# Fitting a nanobody around a tyrosine

A tyrosine at the end of a helix, just before a short loop and a patch of glutamates, is the landmark of this binding site. It belongs to our target, a ComEA family DNA-binding protein from Cellvibrionales.

Target sequence: MGLMVMCFGALPMTSFAETPVNINLATAESLAEALEGVGLAKATRIIEYREAYGPFEQIEELASVQGIGQATIDKNRDVIRLQ

Starting nanobody: QVQLVESGGGLVQAGGSLRLSCAVSGRTDSIYRLGWFRQAPGKEREFVAGIRVRSGSTYVADSAKGRFTISRDNAKNSVYLQMDSLKPEDTALYYCAAELSPASRKPRPGNPYSYWGQGTQVTVSS

Predicted starting complex, target first:
């Protein structure tokens, strides 16, 4: 009467790496896919902004794009890249 | 809080050059970007060139690329627009503008520049 129960220890839950997106190079489709709360219309406005005023140099500059505010920036901060 | 005063406009023949100046005063430590806009009669105001204060990076709109150069003199709190190879299509009222840093501004749609000068007229004769 010696049942050895092999309990696998809980494996650490590995999160999948989030797919970063370069907001100065990405297409509208890629921006919409990668940025939570940013659909194709807002993604198109990101591209229009960077074409009008030049590349973004800080993440907070996204708040100058119509329909994008600080809350959207904050929830996506870990995936936004400038280069 | 930020005041912008343009100078250097005038009448010039096509192919000529002008240098616009913009004196910047007030709370200049909050400025993220300085830029030049222009408005021709019957047209919407359009971006011409910008310079980021901290990095010094510049960007020139396609209509002016290769002909206009923006620069800044930090010691004088001034920004300049060197305009070369001028064309009649460059005739417009030219405005200096400032964008405050994100920590110092409210969100706004469309145009990040919130402070504007009175403008200086550039007229290019053919």

All structures and effects here are computed predictions, and none has been confirmed by experiment. Numbering is sequential along each chain, with no antibody scheme.

At the start, binder Phe37, Phe47, Tyr59, Pro112 and Tyr113 surround target Tyr53. Binder Arg33 and Arg52 form salt bridges with target Glu61, and Arg52 also pairs with target Glu57. A script makes replacements in the best binder so far, the incumbent, and each design is compared with it.

## Design 1

Q: What do R52S, S57T and Y59L in CDR2 do alongside P112N in CDR3?

A: Predicted affinity is far lower, and no reliable pose emerges. Serine cannot reproduce binder Arg52's salt bridges, while binder Tyr59 and Pro112 both lie against target Tyr53 in the incumbent. Disturbing charge pairing and packing together probably costs too much.

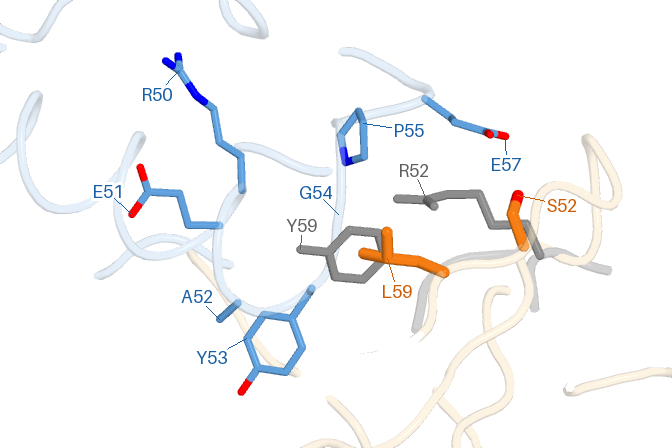
Y59L and R52S on the earlier pose, with old side chains gray, new ones orange and target residues, including Tyr53 and Glu57, blue. The close-ups each come from a single predicted structure, whose polar contacts are dashed; the text goes by what most predictions agree on, which may be fewer bonds.

## Design 2

Q: How does the binder fare with Y59W, R105L and Y113F?

A: The set is predicted to stabilize the complex and becomes the incumbent. Binder Trp59 keeps the packing on target Tyr53 and Gly54, adds Pro55, and hydrogen-bonds to the backbone of Ala52 instead of Glu51. Binder Phe113 still meets target Tyr53, while Leu105 gives up a hydrogen bond to target Ser64. The broader indole ring may cover the loop better, though its effect is not isolated.

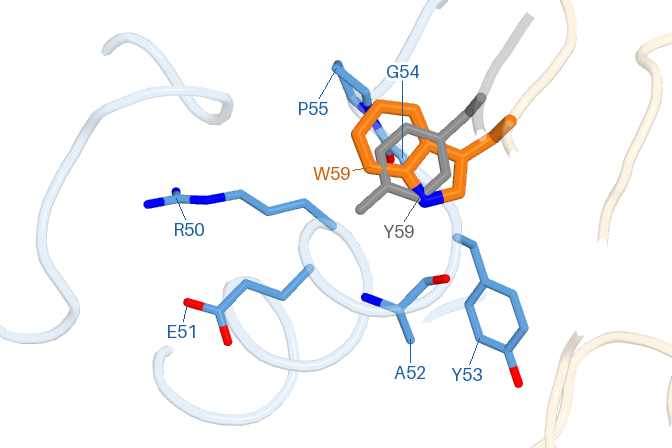
Y59W beside target Ala52, Tyr53, Gly54 and Pro55.

## Design 3

Q: What follows from S57N, W59M, R108I and F113M?

A: They are predicted to diminish binding sharply, leaving the pose uncertain. Flexible methionines replace two binder rings that flank target Tyr53, plausibly loosening its enclosure. Binder Ser57's hydrogen bond to target Glu57 is also at risk.

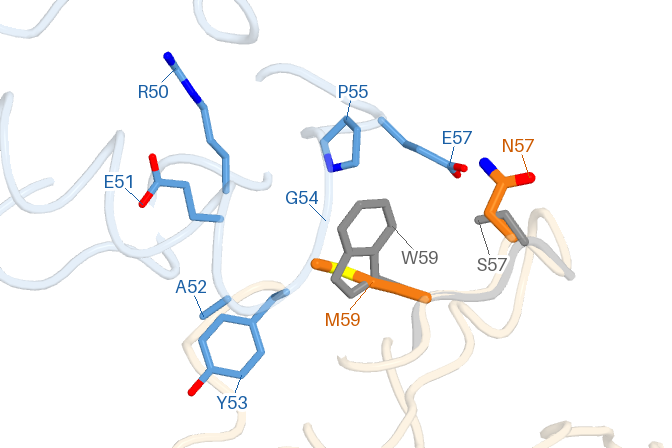
W59M and S57N on the earlier pose, near target Tyr53 and Glu57.

## Design 4

Q: What about W59Y with S104P and N111D in CDR3?

A: The predicted effect is strongly negative, with no dependable pose. The old contacts explain little: tyrosine fits binder position 59 at the start, Ser104 has no stable partner, and Asn111 only grazes target Tyr53. Proline might distort CDR3, or aspartate might be unwelcome near an acidic surface.

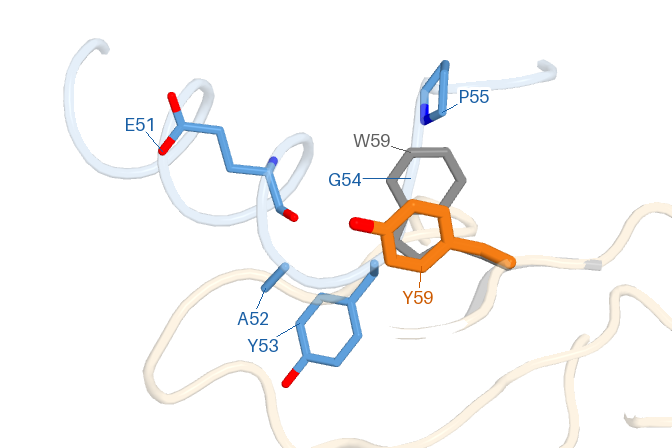
W59Y on the earlier pose, along target Glu51 to Pro55.

## Design 5

Q: Where does R33Y in CDR1 lead when joined by P107L and F113E?

A: This design is much less likely to bind, by the model, which cannot place it with confidence. Tyrosine cannot keep binder Arg33's salt bridge to target Glu61, and F113E puts a charge where a ring meets target Tyr53. Burying a carboxylate is usually costly, but the blame cannot be apportioned here.

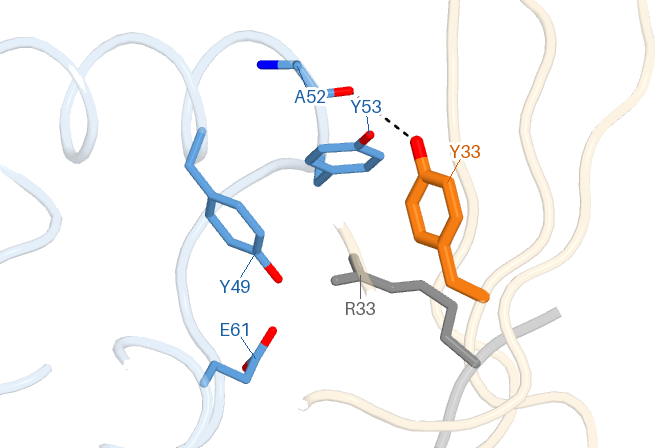
R33Y with target Tyr49, Tyr53 and Glu61.

## Design 6

Q: What happens with Y32F and P112L?

A: Predicted affinity is lower. Binder Phe32 still touches target Glu61 but loses the hydrogen bond to it and the contact with Gln58. Binder Leu112 adds packing on target Tyr49, while binder Arg52 loses its salt bridge to target Glu57. The extra packing apparently fails to offset the other shifts.

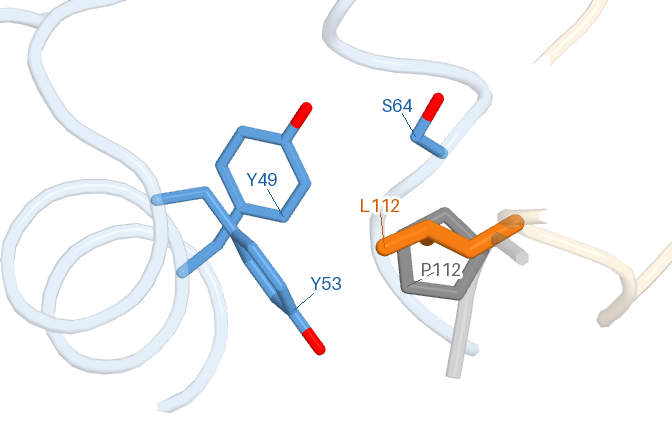
P112L among target Tyr49, Tyr53 and Ser64.

## Design 7

Q: How does R33Y behave when paired with E99Q in CDR3?

A: The pair is predicted to boost binding greatly, and both replacements carry forward. Binder Tyr33 rests against target Tyr53 and keeps the hydrogen bond to its backbone, but drops the links to Tyr49 and Glu61. Binder Gln99 picks up a hydrogen bond to target Tyr49 and retains the one to Ser64.

Binder Arg52 meanwhile trades its salt bridge with target Glu57 for bonds to the backbone of Tyr53 and Gly54. Removing a negative charge near an acidic patch may help, though neither replacement is tested alone.

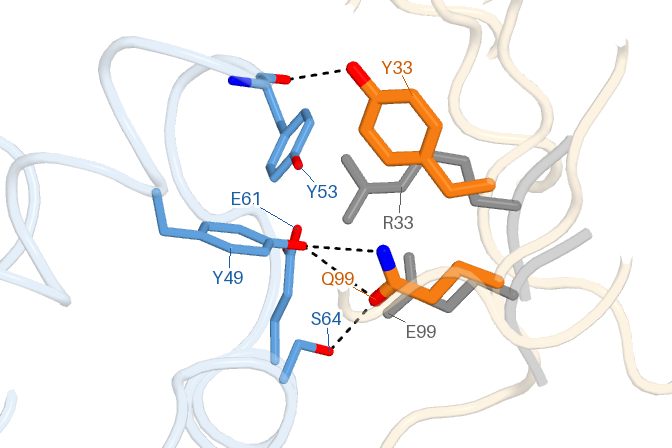
R33Y and E99Q facing target Tyr49, Tyr53, Glu61 and Ser64.

## Design 8

Q: What comes of W59Y, K106F and P107L?

A: They are predicted to destabilize the complex. Binder Tyr59 no longer reaches target Pro55 or hydrogen-bonds to the Ala52 backbone. Binder Leu107 gains contact with target Ala63, and Phe106 finds no lasting partner. Reduced coverage of the target loop is a plausible cause.

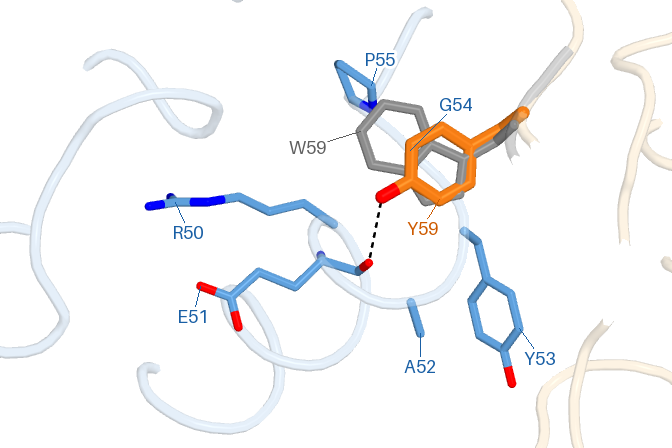
W59Y beside target Glu51, Ala52, Tyr53 and Pro55.

## Design 9

Q: What is the effect of S55D, S57R, N111L and F113V?

A: Predicted affinity is much lower, and the pose is unresolved. In the incumbent, both binder serines hydrogen-bond to target Glu57. Aspartate may repel that glutamate, arginine may be too long for the spot, and valine offers target Tyr53 less surface than a ring.

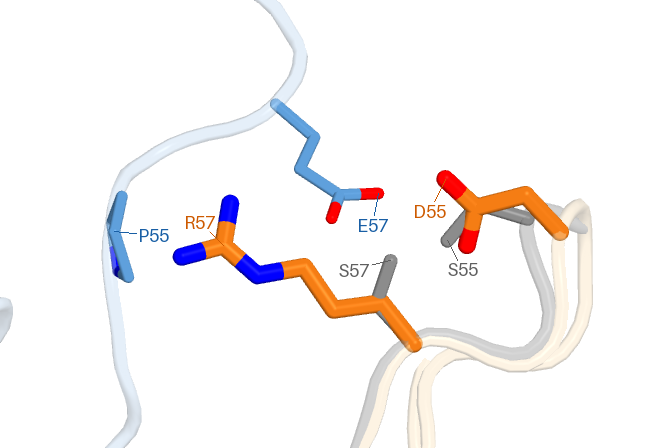
S57R and S55D on the earlier pose, near target Pro55 and Glu57.

## Design 10

Q: How do Y33K, W59Y and Q99S play out?

A: The predicted effect is heavily negative, without a trustworthy pose. Serine is probably too short to link target Tyr49 and Ser64 as binder Gln99 does. The other replacements reduce the aromatic surface available to target Tyr53 and its neighbors.

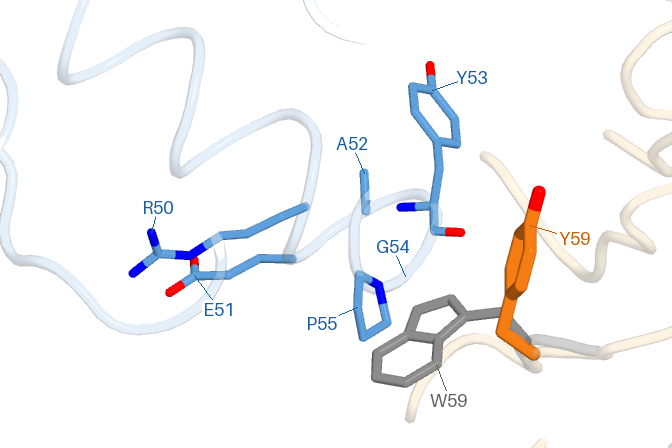
W59Y on the earlier pose, along target Arg50 to Pro55.

## Design 11

Q: What if the binder takes Y32H, R52M and P109H?

A: The model finds it far less likely to bind and settles on no pose. Methionine cannot supply binder Arg52's salt bridge to target Glu61 or its hydrogen bonds to the backbone from Tyr53 to Pro55. That seems the likeliest cause, although binder Tyr32's contacts are also at stake.

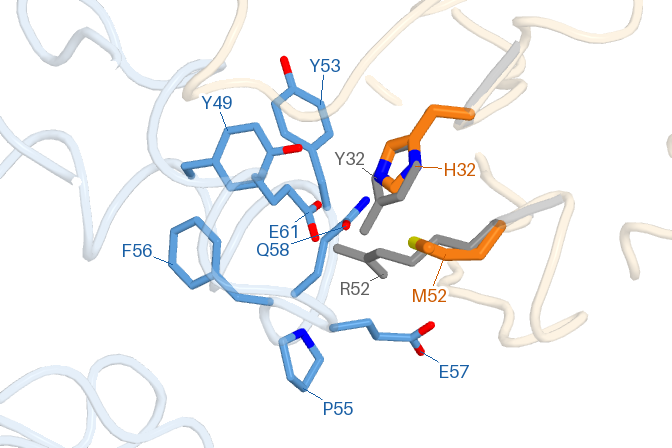
R52M and Y32H on the earlier pose, with target Pro55, Glu57, Gln58 and Glu61.

## Design 12

Q: What do A103I and K106D do in CDR3?

A: They are predicted to diminish binding. Neither binder position holds a steady contact beforehand, and afterward Ile103 merely brushes target Gln70. The contacts do not explain this result.

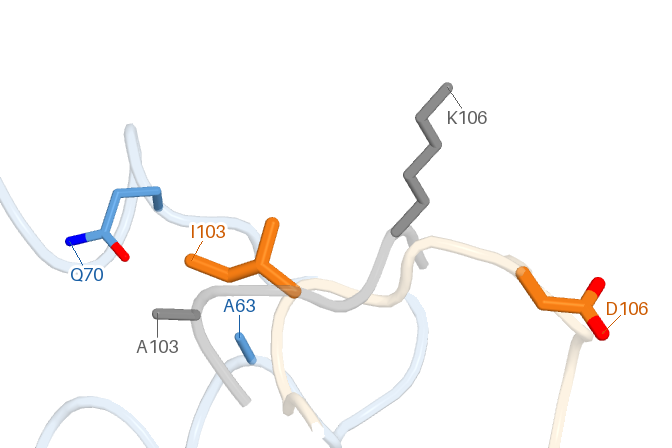
A103I and K106D near target Ala63 and Gln70, with the old binder laid onto the new pose.

## Design 13

Q: How does a design with Y32L, Y33R, R54S and L105F compare?

A: Predicted affinity is higher, making it the incumbent. Binder Arg33 recovers its hydrogen bond to target Tyr49 and its salt bridge to Glu61, against which binder Leu32 packs without a hydrogen bond. Binder Ser54 and Phe105 make little or no contact.

Elsewhere, binder Arg52 regains its salt bridge with target Glu57 but loses its bonds to the Tyr53 and Gly54 backbone. Binder Pro107 meets target Ser64, and binder Phe37 leaves target Tyr53. Fuller pairing of the glutamates may explain the gain, but no single replacement can claim it.

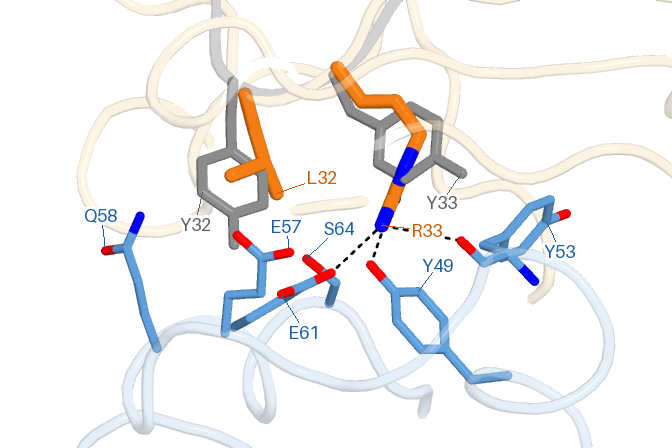
Y32L and Y33R with target Tyr49, Tyr53, Gln58 and Glu61.

## Design 14

Q: What results from G110E, P112T and F113V?

A: They are predicted to destabilize the complex severely, and no clear pose remains. In the incumbent, binder Gly110's backbone hydrogen-bonds to target Gln66, while Pro112 and Phe113 press on target Tyr53. Losing glycine and proline could reshape this stretch of CDR3 just as its ring is removed.

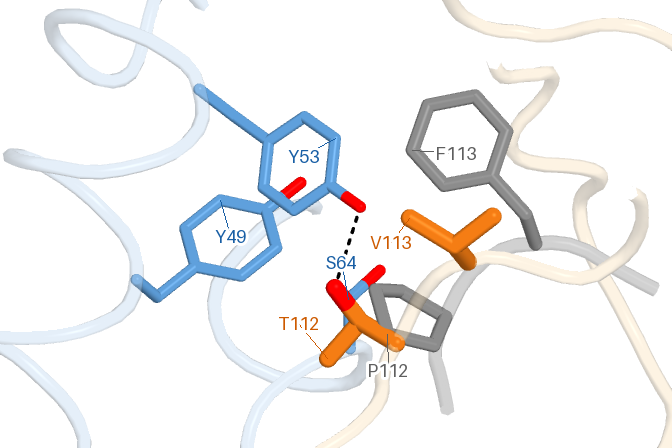
P112T and F113V near target Tyr49, Tyr53 and Ser64.

## Design 15

Q: Where do R33Q, P102L and F113L take the binder?

A: Predicted affinity is far lower, with the placement in doubt. Neutral glutamine cannot form a salt bridge with target Glu61, and leucine lacks the flat face that binder Phe113 offers target Tyr53. Either could matter, as could altering binder Pro102, which rests on target Ala63.

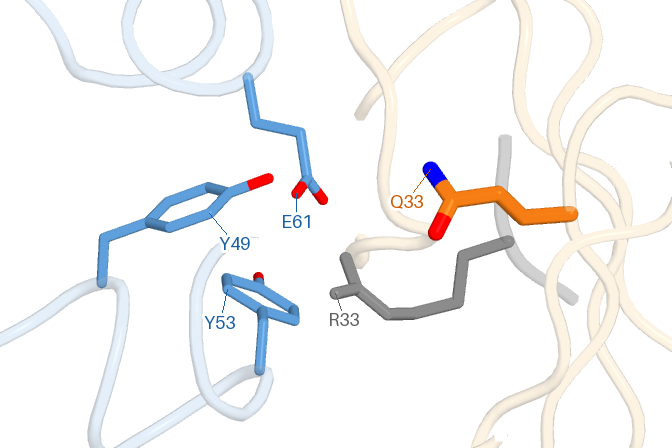
R33Q facing target Tyr49, Tyr53 and Glu61.

## Design 16

Q: What do W59Y and F113E do together?

A: The predicted effect is strongly negative, and no convincing pose appears. Tyrosine at binder position 59 allows a defined pose in other designs, so suspicion falls mainly on binder Glu113, a charge in place of a ring beside target Tyr53.

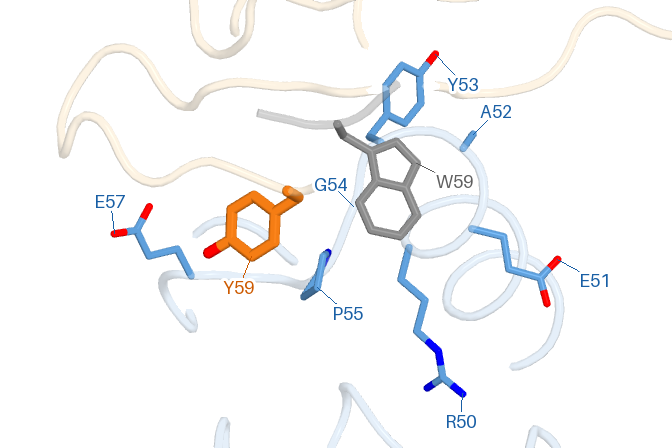
W59Y with target Ala52, Tyr53, Gly54 and Pro55.

## The resulting nanobody

Design 13 is the overall best, with predicted affinity far higher than at the start. It carries Y32L, R54S, Y59W, E99Q, R105F and Y113F.

Final sequence: QVQLVESGGGLVQAGGSLRLSCAVSGRTDSILRLGWFRQAPGKEREFVAGIRVSSGSTWVADSAKGRFTISRDNAKNSVYLQMDSLKPEDTALYYCAAQLSPASFKPRPGNPFSYWGQGTQVTVSS

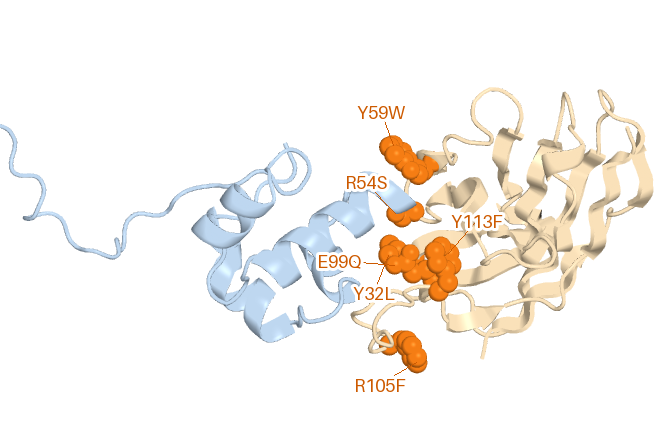
The final complex, with the target pale blue, the binder pale orange and side chains that differ from the start as orange spheres.

## What this target wants

The predictions favor enclosing target Tyr53 with binder Phe47, Trp59, Pro112 and an aromatic residue at 113. Tryptophan at 59 also covers the adjoining target loop and hydrogen-bonds to nearby backbone.

For target Glu57 and Glu61, they favor arginine at binder position 52 and small hydroxyl side chains at 55 and 57. Binder position 33 accepts arginine or, alongside Gln99, tyrosine. That neutral glutamine links target Tyr49 and Ser64, while binder Leu32 packs against target Glu61 and binder Gly110 bonds to target Gln66.

Because replacements always come in groups, the cautions are inferences too. The predictions argue against removing binder Arg52, putting a nonaromatic residue at 113, shrinking Trp59, or adding negative charge near this acidic site.